Student: The target is small nuclear ribonucleoprotein E from Microsporidia, a member of the Sm protein family that works in RNA splicing, and the binder is an 85-residue minibinder.
Target sequence: MGGELRSVLPLEKIYDFLSRSIDVEIWEKDMGAKHKGRIVGFDEYMNVVVDGETGRYLLKGDCICAIFGKGTC
Starting binder sequence: PEDEKVKLFAVAVSKDGNVVMILNVESGTLSEIKEKIEELAENYPEQAEHFEFILEILEEMAKSGSPPAKGSSKGITVDLFIEKP

Predicted complex (target, then binder):
Amino acid sequence: MGGELRSVLPLEKIYDFLSRSIDVEIWEKDMGAKHKGRIVGFDEYMNVVVDGETGRYLLKGDCICAIFGKGTC
Amino acid sequence: PEDEKVKLFAVAVSKDGNVVMILNVESGTLSEIKEKIEELAENYPEQAEHFEFILEILEEMAKSGSPPAKGSSKGITVDLFIEKP
């Protein structure tokens, strides 16, 4: 990551969520399920592993509509 | 052009840093993508400001013909990424 201001790629932001253990809410497509937890893994296809209340699980990137991160500072 | 199908990603960040949204829109023409975003705004009114601002940026892109776009309004910064399928 450079030190200058520039466009933020989606994967770079997901990496930021992971590295900072940000609480996220992930929405599935077609008004589907919403998932709360922390991202503990991801890949270049936006598949993400979520550490939620009931344990860790994989969400397929093709099923994700939106990822909301909530900063605590 | 308008008929070309594209894949849209959006990264929206509020200026206070409390809400960040990564939006993944299915491939389609710009008109089809705008319709999907309008549906999201209708179904998720609490997030409508983000979707409406994205629509404004898409309108400006259509006028200018520039693919990458970002904007800032009402304390929201949005980056748009357009890919060919």
């Amino acid at each position: 990551m450079g030190g200058e201001l520039r466009s933020v790629l989606p994967l770079e932001k997901i990496y930021d969520f992971l590295s900072r253990s940000i609480d996220v809410e992930i929405w599935e497509k077609d008004m589907g399920a919403k998932h709360k937890g922390r991202i503990v893994g991801f890949d270049e296809y936006m598949n993400v592993v979520v550490d939620g209340e009931t344990g860790r699980y994989l969400l397929k990137g093709d099923c994700i509509c939106a990822i909301f991160g909530k900063g605590t500072c | 052009p308008e008929d070309e199908k594209v894949k849209l990603f959006a990264v929206a960040v509020s200026k206070d840093g409390n809400v960040v949204m990564i939006l993944n829109v299915e491939s389609g023409t710009l008109s089809e993508i705008k319709e999907k975003i309008e549906e999201l705004a209708e179904n998720y009114p609490e997030q409508a400001e983000h979707f409406e601002f994205i629509l404004e940026i898409l309108e400006e892109m259509a006028k200018s013909g520039s693919p990458p776009a970002k904007g800032s309004s009402k304390g929201i910064t949005v980056d748009l990424f357009i890919e060919k399928p």
Where on the target does the binder sit?

Tutor: On a largely greasy surface with charges around it. The target contributes Pro10, Lys13, Ile14 and Phe17 from a helix, Trp27 and Met46 from strands, the edge strand from Cys65 to Lys70, and the loop from Leu5 to Leu9. The binder's second strand pairs with that edge strand through backbone hydrogen bonds from Val20, Ile22 and Asn24. Its Phe9 and Phe81 cover Pro10, while Asn43, Tyr44 and Gln47 reach toward Trp27, Met31 and Phe68. No measured affinities support any of this: the structures and the binding outcomes are all computed predictions.

Student: The first mutant carries E26K, Q47D and F81L. Does it bind the target any differently from the baseline, which is the starting design?

Tutor: Yes, more weakly, by prediction, so the baseline stays. In the baseline, binder Glu26 lies near the target's Asp30, a like charge; Gln47 rests on Trp27 and Phe68; and Phe81 covers Ser7 through Pro10. The mutant's modelled complex is too uncertain to read new contacts from. Asp47 may be a poor fit because it puts a charge against two aromatic rings, but the three substitutions can't be separated.

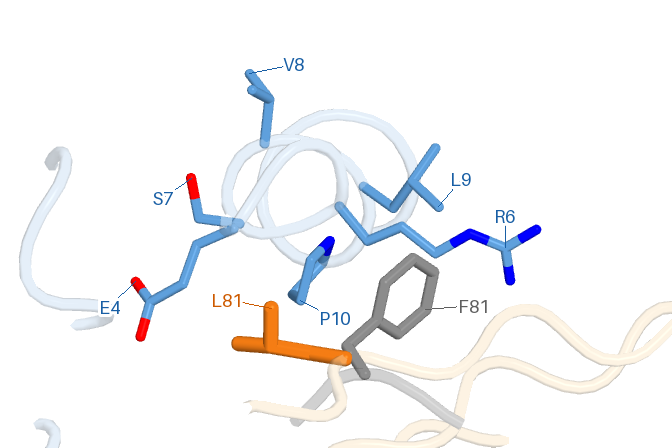
Close-up of F81L, with the old side chain gray, the new one orange and the target's residues, including Val8, Leu9 and Pro10, blue. Only one of the repeated predictions is pictured each time, with dashes for its possible hydrogen bonds; the text follows the consensus of the predictions, so the two can differ.

Student: What consequence do N18D, N43E and Q47F together have for binding?

Tutor: None to speak of; predicted binding is unchanged and the baseline stays. Position 18, in a loop, only grazes the target's Gly69 to Gly71 either way. Glu43, on the first helix, still rests on Met31 as Asn43 does, and Phe47 keeps Gln47's contacts with Trp27 and Phe68. The contacts are essentially the same, which probably explains the tie.

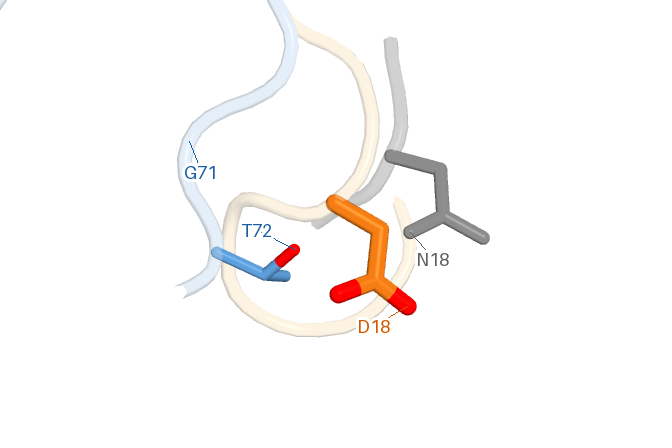
Close-up of N18D near the target's Gly71 and Thr72.

Student: Are V19R, I22K and L23D, all on the second strand, a neutral change as far as binding goes?

Tutor: No, a detrimental one, according to the predictions, and the baseline is kept. Ile22 sits against the target's Lys13 and Ile14, while Val19 and Leu23 make only light contact with the edge strand. With three charges introduced, the model no longer places the binder reliably. Lys22 would bring a positive charge toward Lys13, a likely cost, though any of the three could be responsible.

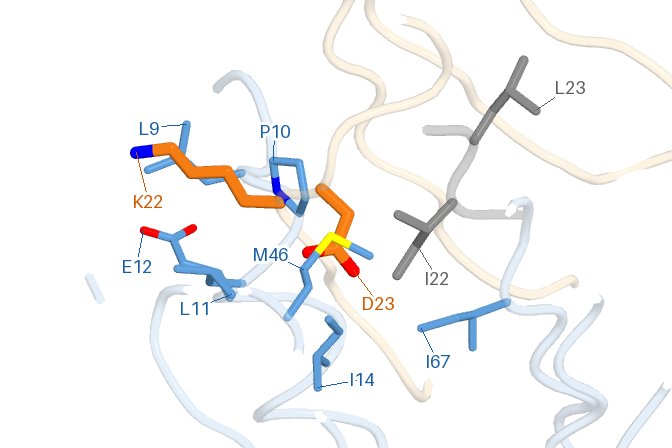
Close-up of I22K and L23D laid onto the baseline's pose, with the target's Ile14, Met46 and Ile67 among the residues drawn.

Student: Do L23E and E26R improve the affinity of this binder for the target?

Tutor: No, predicted affinity drops, and the baseline stands. Arg26 swaps a like charge near the target's Asp30 for an opposite one, which sounds helpful. Glu23, however, puts a charge beside Cys65 and Ala66, where Leu23 offers a greasy side chain. That may be the cost, but the modelled complex is too unsure to show it.

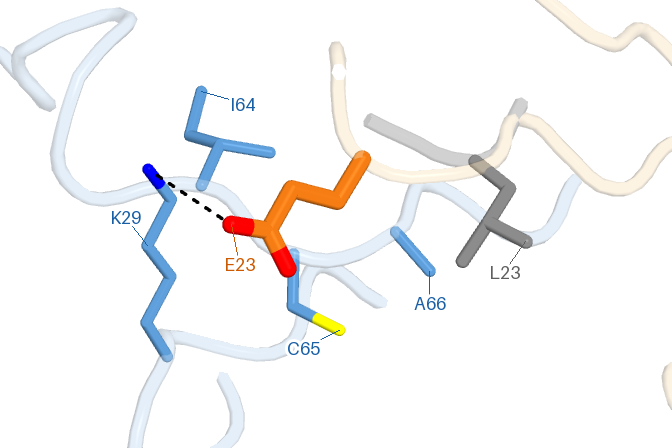
Close-up of L23E with the target's Lys29, Ile64, Cys65 and Ala66.

Student: With F9S, N24E and Q47V, does the binder become less sticky toward the target?

Tutor: Yes, less sticky, the model predicts, so this mutant is dropped. Phe9, on the first strand, covers the target's Pro10 and Met46, and serine is too small to replace that greasy bulk. Asn24's side chain hydrogen-bonds to the backbone of Ile64, and its own backbone pairs with Cys65. No dependable contacts can be read for the mutant, so the loss of bulk at position 9 is only one plausible reason.

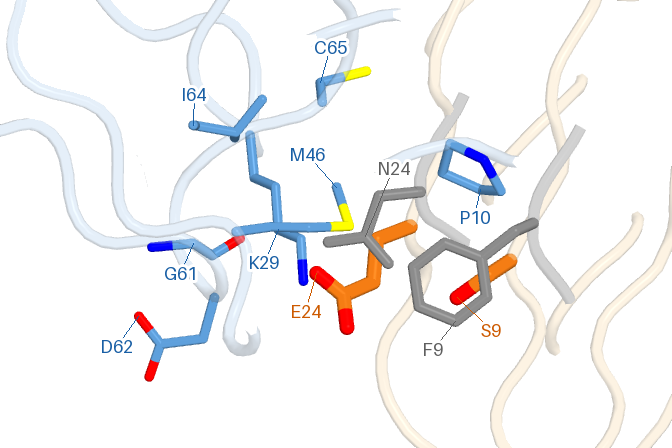
Close-up of N24E and F9S, with the target's Pro10, Met46, Ile64 and Cys65 among the residues drawn.

Student: Would Q47W plus F81V leave the binder binding any differently from the baseline?

Tutor: No, essentially no differently in the predictions; the baseline remains. Trp47 keeps Trp27 and Phe68 and adds the target's Lys70. Val81, on the fourth strand, loses the steady contacts Phe81 has with Ser7 through Pro10. Ile22 also picks up Phe17. The larger aromatic at 47 may make up for the smaller side chain at 81.

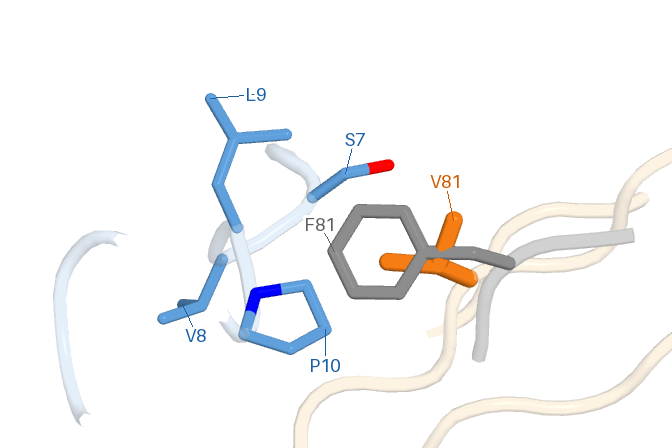
Close-up of F81V with the target's Ser7, Val8, Leu9 and Pro10.

Student: What consequence do F9Y, E26D and F81N have?

Tutor: None; computed binding holds level, and the baseline is unchanged. Tyr9 stays on Pro10 but loses Met46. Asp26 forms a salt bridge with the target's Lys29, where Glu26 only sits near the like-charged Asp30. Asn81 has no steady contact. The new charge pair perhaps offsets what is lost elsewhere.

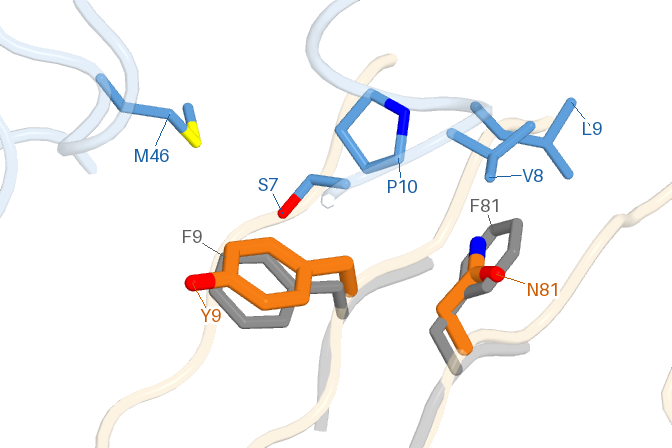
Close-up of F81N and F9Y, with the target's Val8, Leu9, Pro10 and Met46 among the residues drawn.

Student: Is the pair I22E and F81Y neutral?

Tutor: No, it's detrimental by prediction, and the baseline stays. Glu22 carries the opposite charge to the target's Lys13, yet it replaces a greasy side chain that also covers Ile14. The cost of placing a charge there is a reasonable inference, given that I22K also appears in a weaker mutant. F81Y is not tested apart from it, and the model gives no reliable contacts.

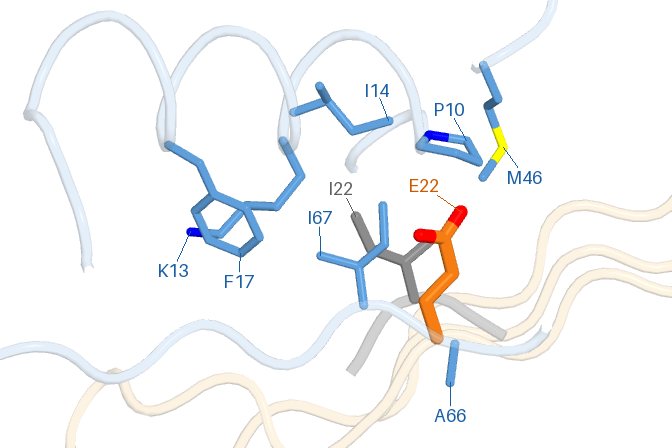
Close-up of I22E laid onto the baseline's pose, with the target's Lys13, Ile14, Phe17 and Ile67 among the residues drawn.

Student: Do E26K and F81D improve affinity?

Tutor: No, affinity is predicted to drop, so the baseline holds. Lys26 should suit the target's Asp30 on charge alone. Asp81 puts a charge among Val8, Leu9 and Pro10, which is a likelier problem, since the uncharged Val81 and Asn81 both occur in mutants that hold level. The modelled placement is too uncertain to settle it.

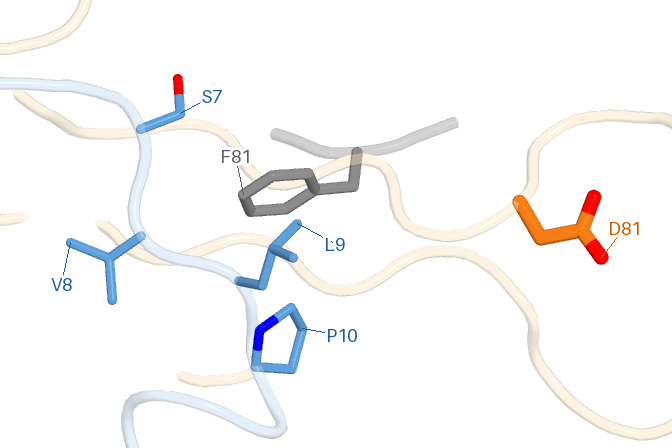
Close-up of F81D laid onto the baseline's pose, with the target's Ser7, Val8, Leu9 and Pro10.

Student: With N18H and V19T, does the binder become less sticky?

Tutor: No, equally sticky, as far as the predictions go, and the baseline stays. His18 gains a backbone hydrogen bond with the target's Gly71, while Thr19 touches only Gly69, and lightly. Ile22 adds Phe17 and Glu39 adds Met31. These gains don't show up as stronger predicted binding, and the contacts don't say why.

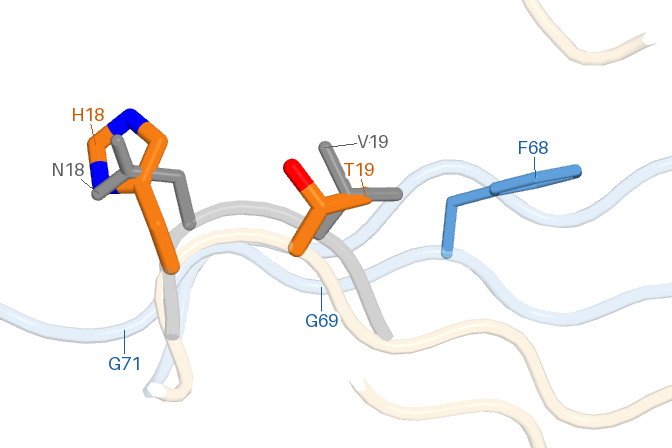
Close-up of N18H and V19T with the target's Phe68, Gly69 and Gly71.

Student: Would V20T, N24K and Y44R leave the binder binding any differently?

Tutor: Yes, far more strongly in the predictions, and this mutant becomes the baseline. Lys24 lies on the target's Met46, its side chain hydrogen-bonds to the backbone of Gly61, and its backbone still pairs with Cys65. Arg44 trades Tyr44's contacts with Met31 and Lys34 for a salt bridge with Glu25 and contact with Phe68, keeping Trp27. Thr20 retains its backbone bond to Gly69 but loses steady contact with Lys13 and Phe17. The new charge pair at 44 probably helps, but the three arrive together, so none can claim the gain.

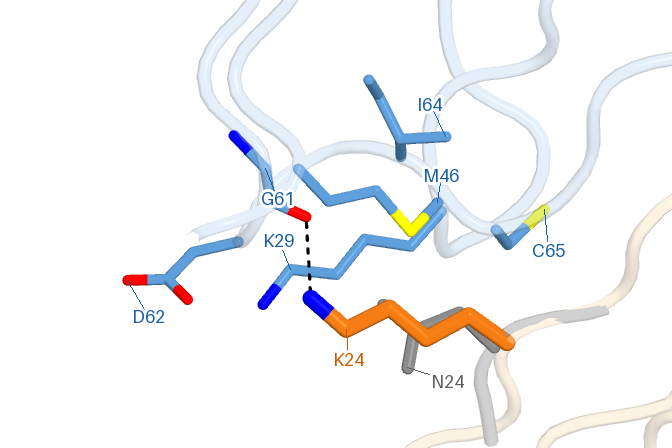
Close-up of N24K, with the target's Met46, Gly61, Ile64 and Cys65 among the residues drawn.

Student: Against this new baseline, what consequence do E46D and Q47F have?

Tutor: None; predicted binding is unchanged, so the baseline is too. Asp46 forms a salt bridge with the target's Lys70, which Glu46 does not reach, and Phe47 settles on Phe68 and Lys70. Against that, Arg44 now lies near the like-charged Lys70, Glu26 near Asp30, and Asn18 loses Gly71. Gains and strains seem to cancel.

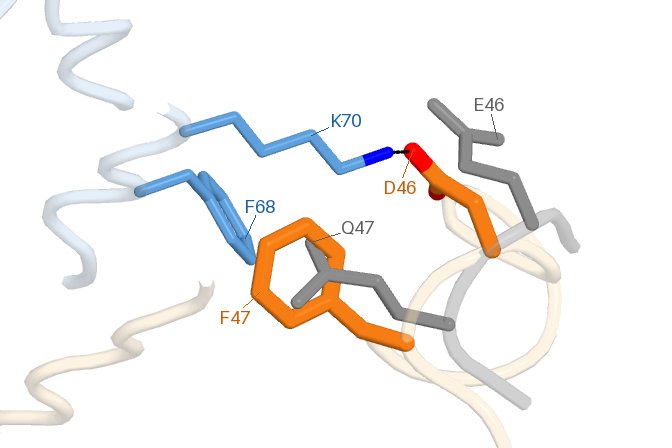
Close-up of Q47F and E46D with the target's Phe68 and Lys70.

Student: Are N43E, Q47F and L55I neutral?

Tutor: No, detrimental, the model predicts, and the baseline stays. Yet Glu43 keeps Trp27 and Met31 and gains a salt bridge with the target's Lys34, and Phe47 again gains contact. Position 55, on the second helix, touches nothing on the target before or after. Leu23 loses Ala66 and Glu39 loses Met31, but the contacts don't clearly explain the drop.

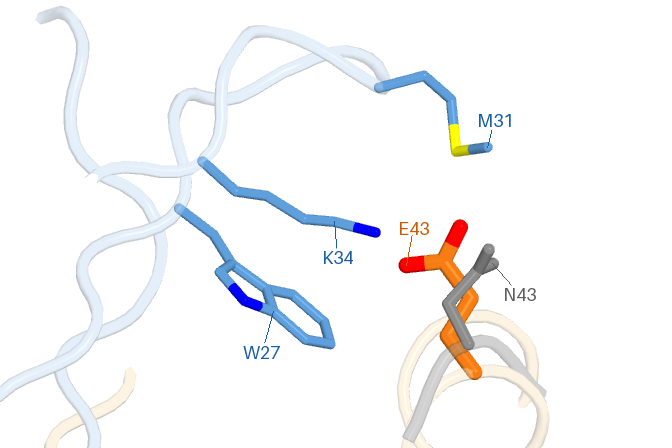
Close-up of N43E with the target's Trp27, Met31 and Lys34.

Student: Do I22V and Q47F improve affinity?

Tutor: No, predicted affinity falls sharply, and the baseline is kept. Val22 keeps Lys13, Phe17 and the backbone pairing with Ile67, and adds Pro10, but its side chain no longer rests on Ile67. Leu23 also loses Ala66. Q47F appears in two mutants that hold level, so the smaller side chain at 22 is the likelier cause, though the drop is larger than these contacts would suggest.

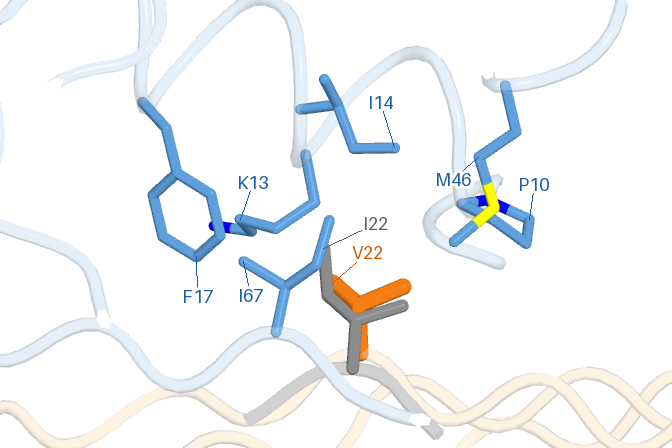
Close-up of I22V, with the target's Pro10, Lys13, Phe17 and Ile67 among the residues drawn.

Student: With K24I and D79L, does the binder become less sticky?

Tutor: Yes, much less sticky by prediction, so the baseline stands. Lys24 and Asp79 both use their side chains to hydrogen-bond to the target, at Gly61 and Ser7. Isoleucine and leucine have no polar group to do that, which probably hurts. The modelled complex is no longer dependable, and the two losses can't be weighed separately.

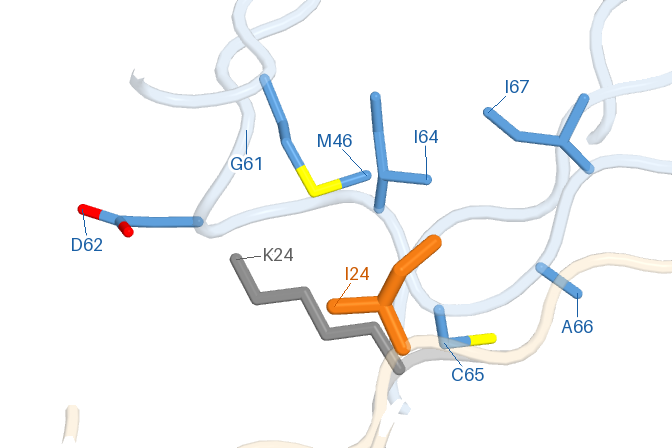
Close-up of K24I, with the target's Met46, Gly61, Ile64 and Cys65 among the residues drawn.

Student: Would V19E and L30I leave the binder binding any differently?

Tutor: Yes, more strongly, the predictions say, and this mutant is the new baseline. Val19 only grazes Gly69, whereas Glu19 forms a salt bridge with the target's Lys70. Asn18's side chain also gains a hydrogen bond to the backbone of Thr72. Position 30, on the first helix, touches nothing on the target either way. The opposite charge at 19 is the likely source, but L30I isn't tested alone.

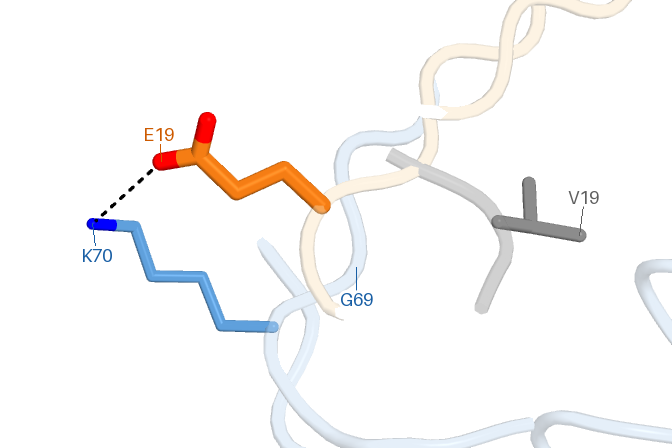
Close-up of V19E with the target's Gly69 and Lys70, the old binder laid onto the new pose.

Student: What consequence do L23Y, R44H and F81Y have?

Tutor: Binding becomes much weaker in the predictions, and the baseline stays. His44 keeps Trp27 but loses the salt bridge with Glu25 and the contact with Phe68. Tyr23 only brushes Cys65 and Ala66, and Tyr81 keeps Leu9 alone. Asn18, Ile22 and Asn43 each lose a contact as well. Losing the charge pair at 44 plausibly matters, but the blame is shared.

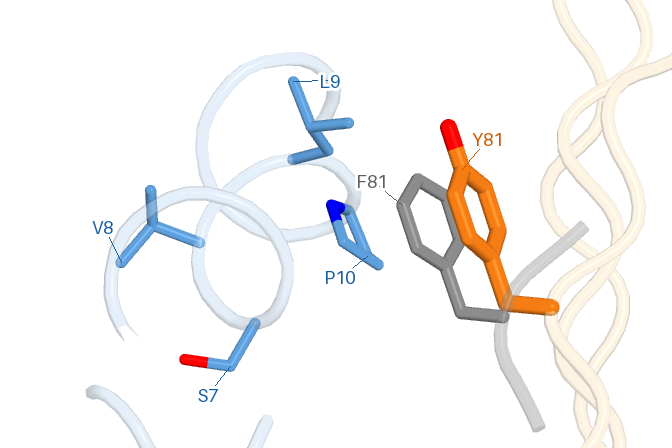
Close-up of F81Y with the target's Ser7, Val8, Leu9 and Pro10.

Student: Which design is best overall, then?

Tutor: The mutant with V19E and L30I, built on V20T, N24K and Y44R. It is predicted to bind far more strongly than the starting design.
Best binder sequence: PEDEKVKLFAVAVSKDGNETMILKVESGTISEIKEKIEELAENRPEQAEHFEFILEILEEMAKSGSPPAKGSSKGITVDLFIEKP

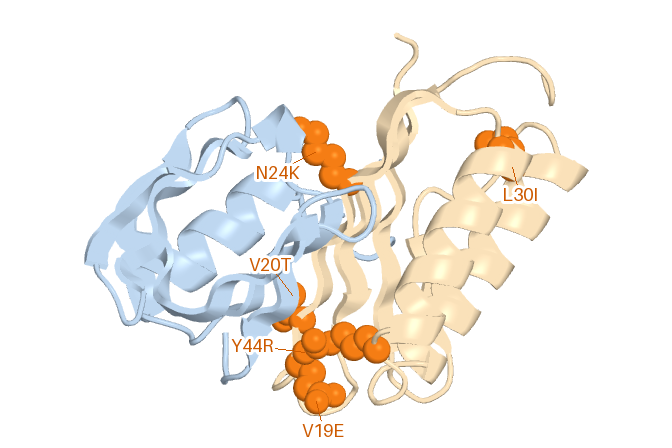
The whole final complex, target pale blue and binder pale orange, with the side chains that differ from the start as orange spheres.

Student: What does this target want from a binder?

Tutor: The predictions favor a strand paired with the target's Cys65 to Gly69, greasy where it faces the target and charged where it meets an opposite charge. Position 22 carries much of this: Ile is the best choice tried, and Lys, Glu and Val all appear in weaker mutants. Leu23 also looks worth keeping, since Asp, Glu and Tyr fare badly there, always in company. At 9, an aromatic seems right: Tyr holds level, while Ser sits in a weaker mutant.

For charge, the predictions favor an acid at 19 for Lys70, where Arg sits in a weaker mutant, and Arg at 44 for Glu25. Lys at 24 suits Met46 and the backbone of Gly61. Each of these arrives alongside other changes, so its own share is uncertain.

Position 47 accepts Phe or Trp without predicted gain, while Asp and Val appear only in weaker mutants. Position 81 is more forgiving than its contacts suggest: Val and Asn occur in mutants that hold level, though Asp, Leu and Tyr do not. The main things to avoid are charges on the greasy face of the second strand and like charges facing each other. And an added contact is no guarantee: several mutants gain one without any predicted improvement.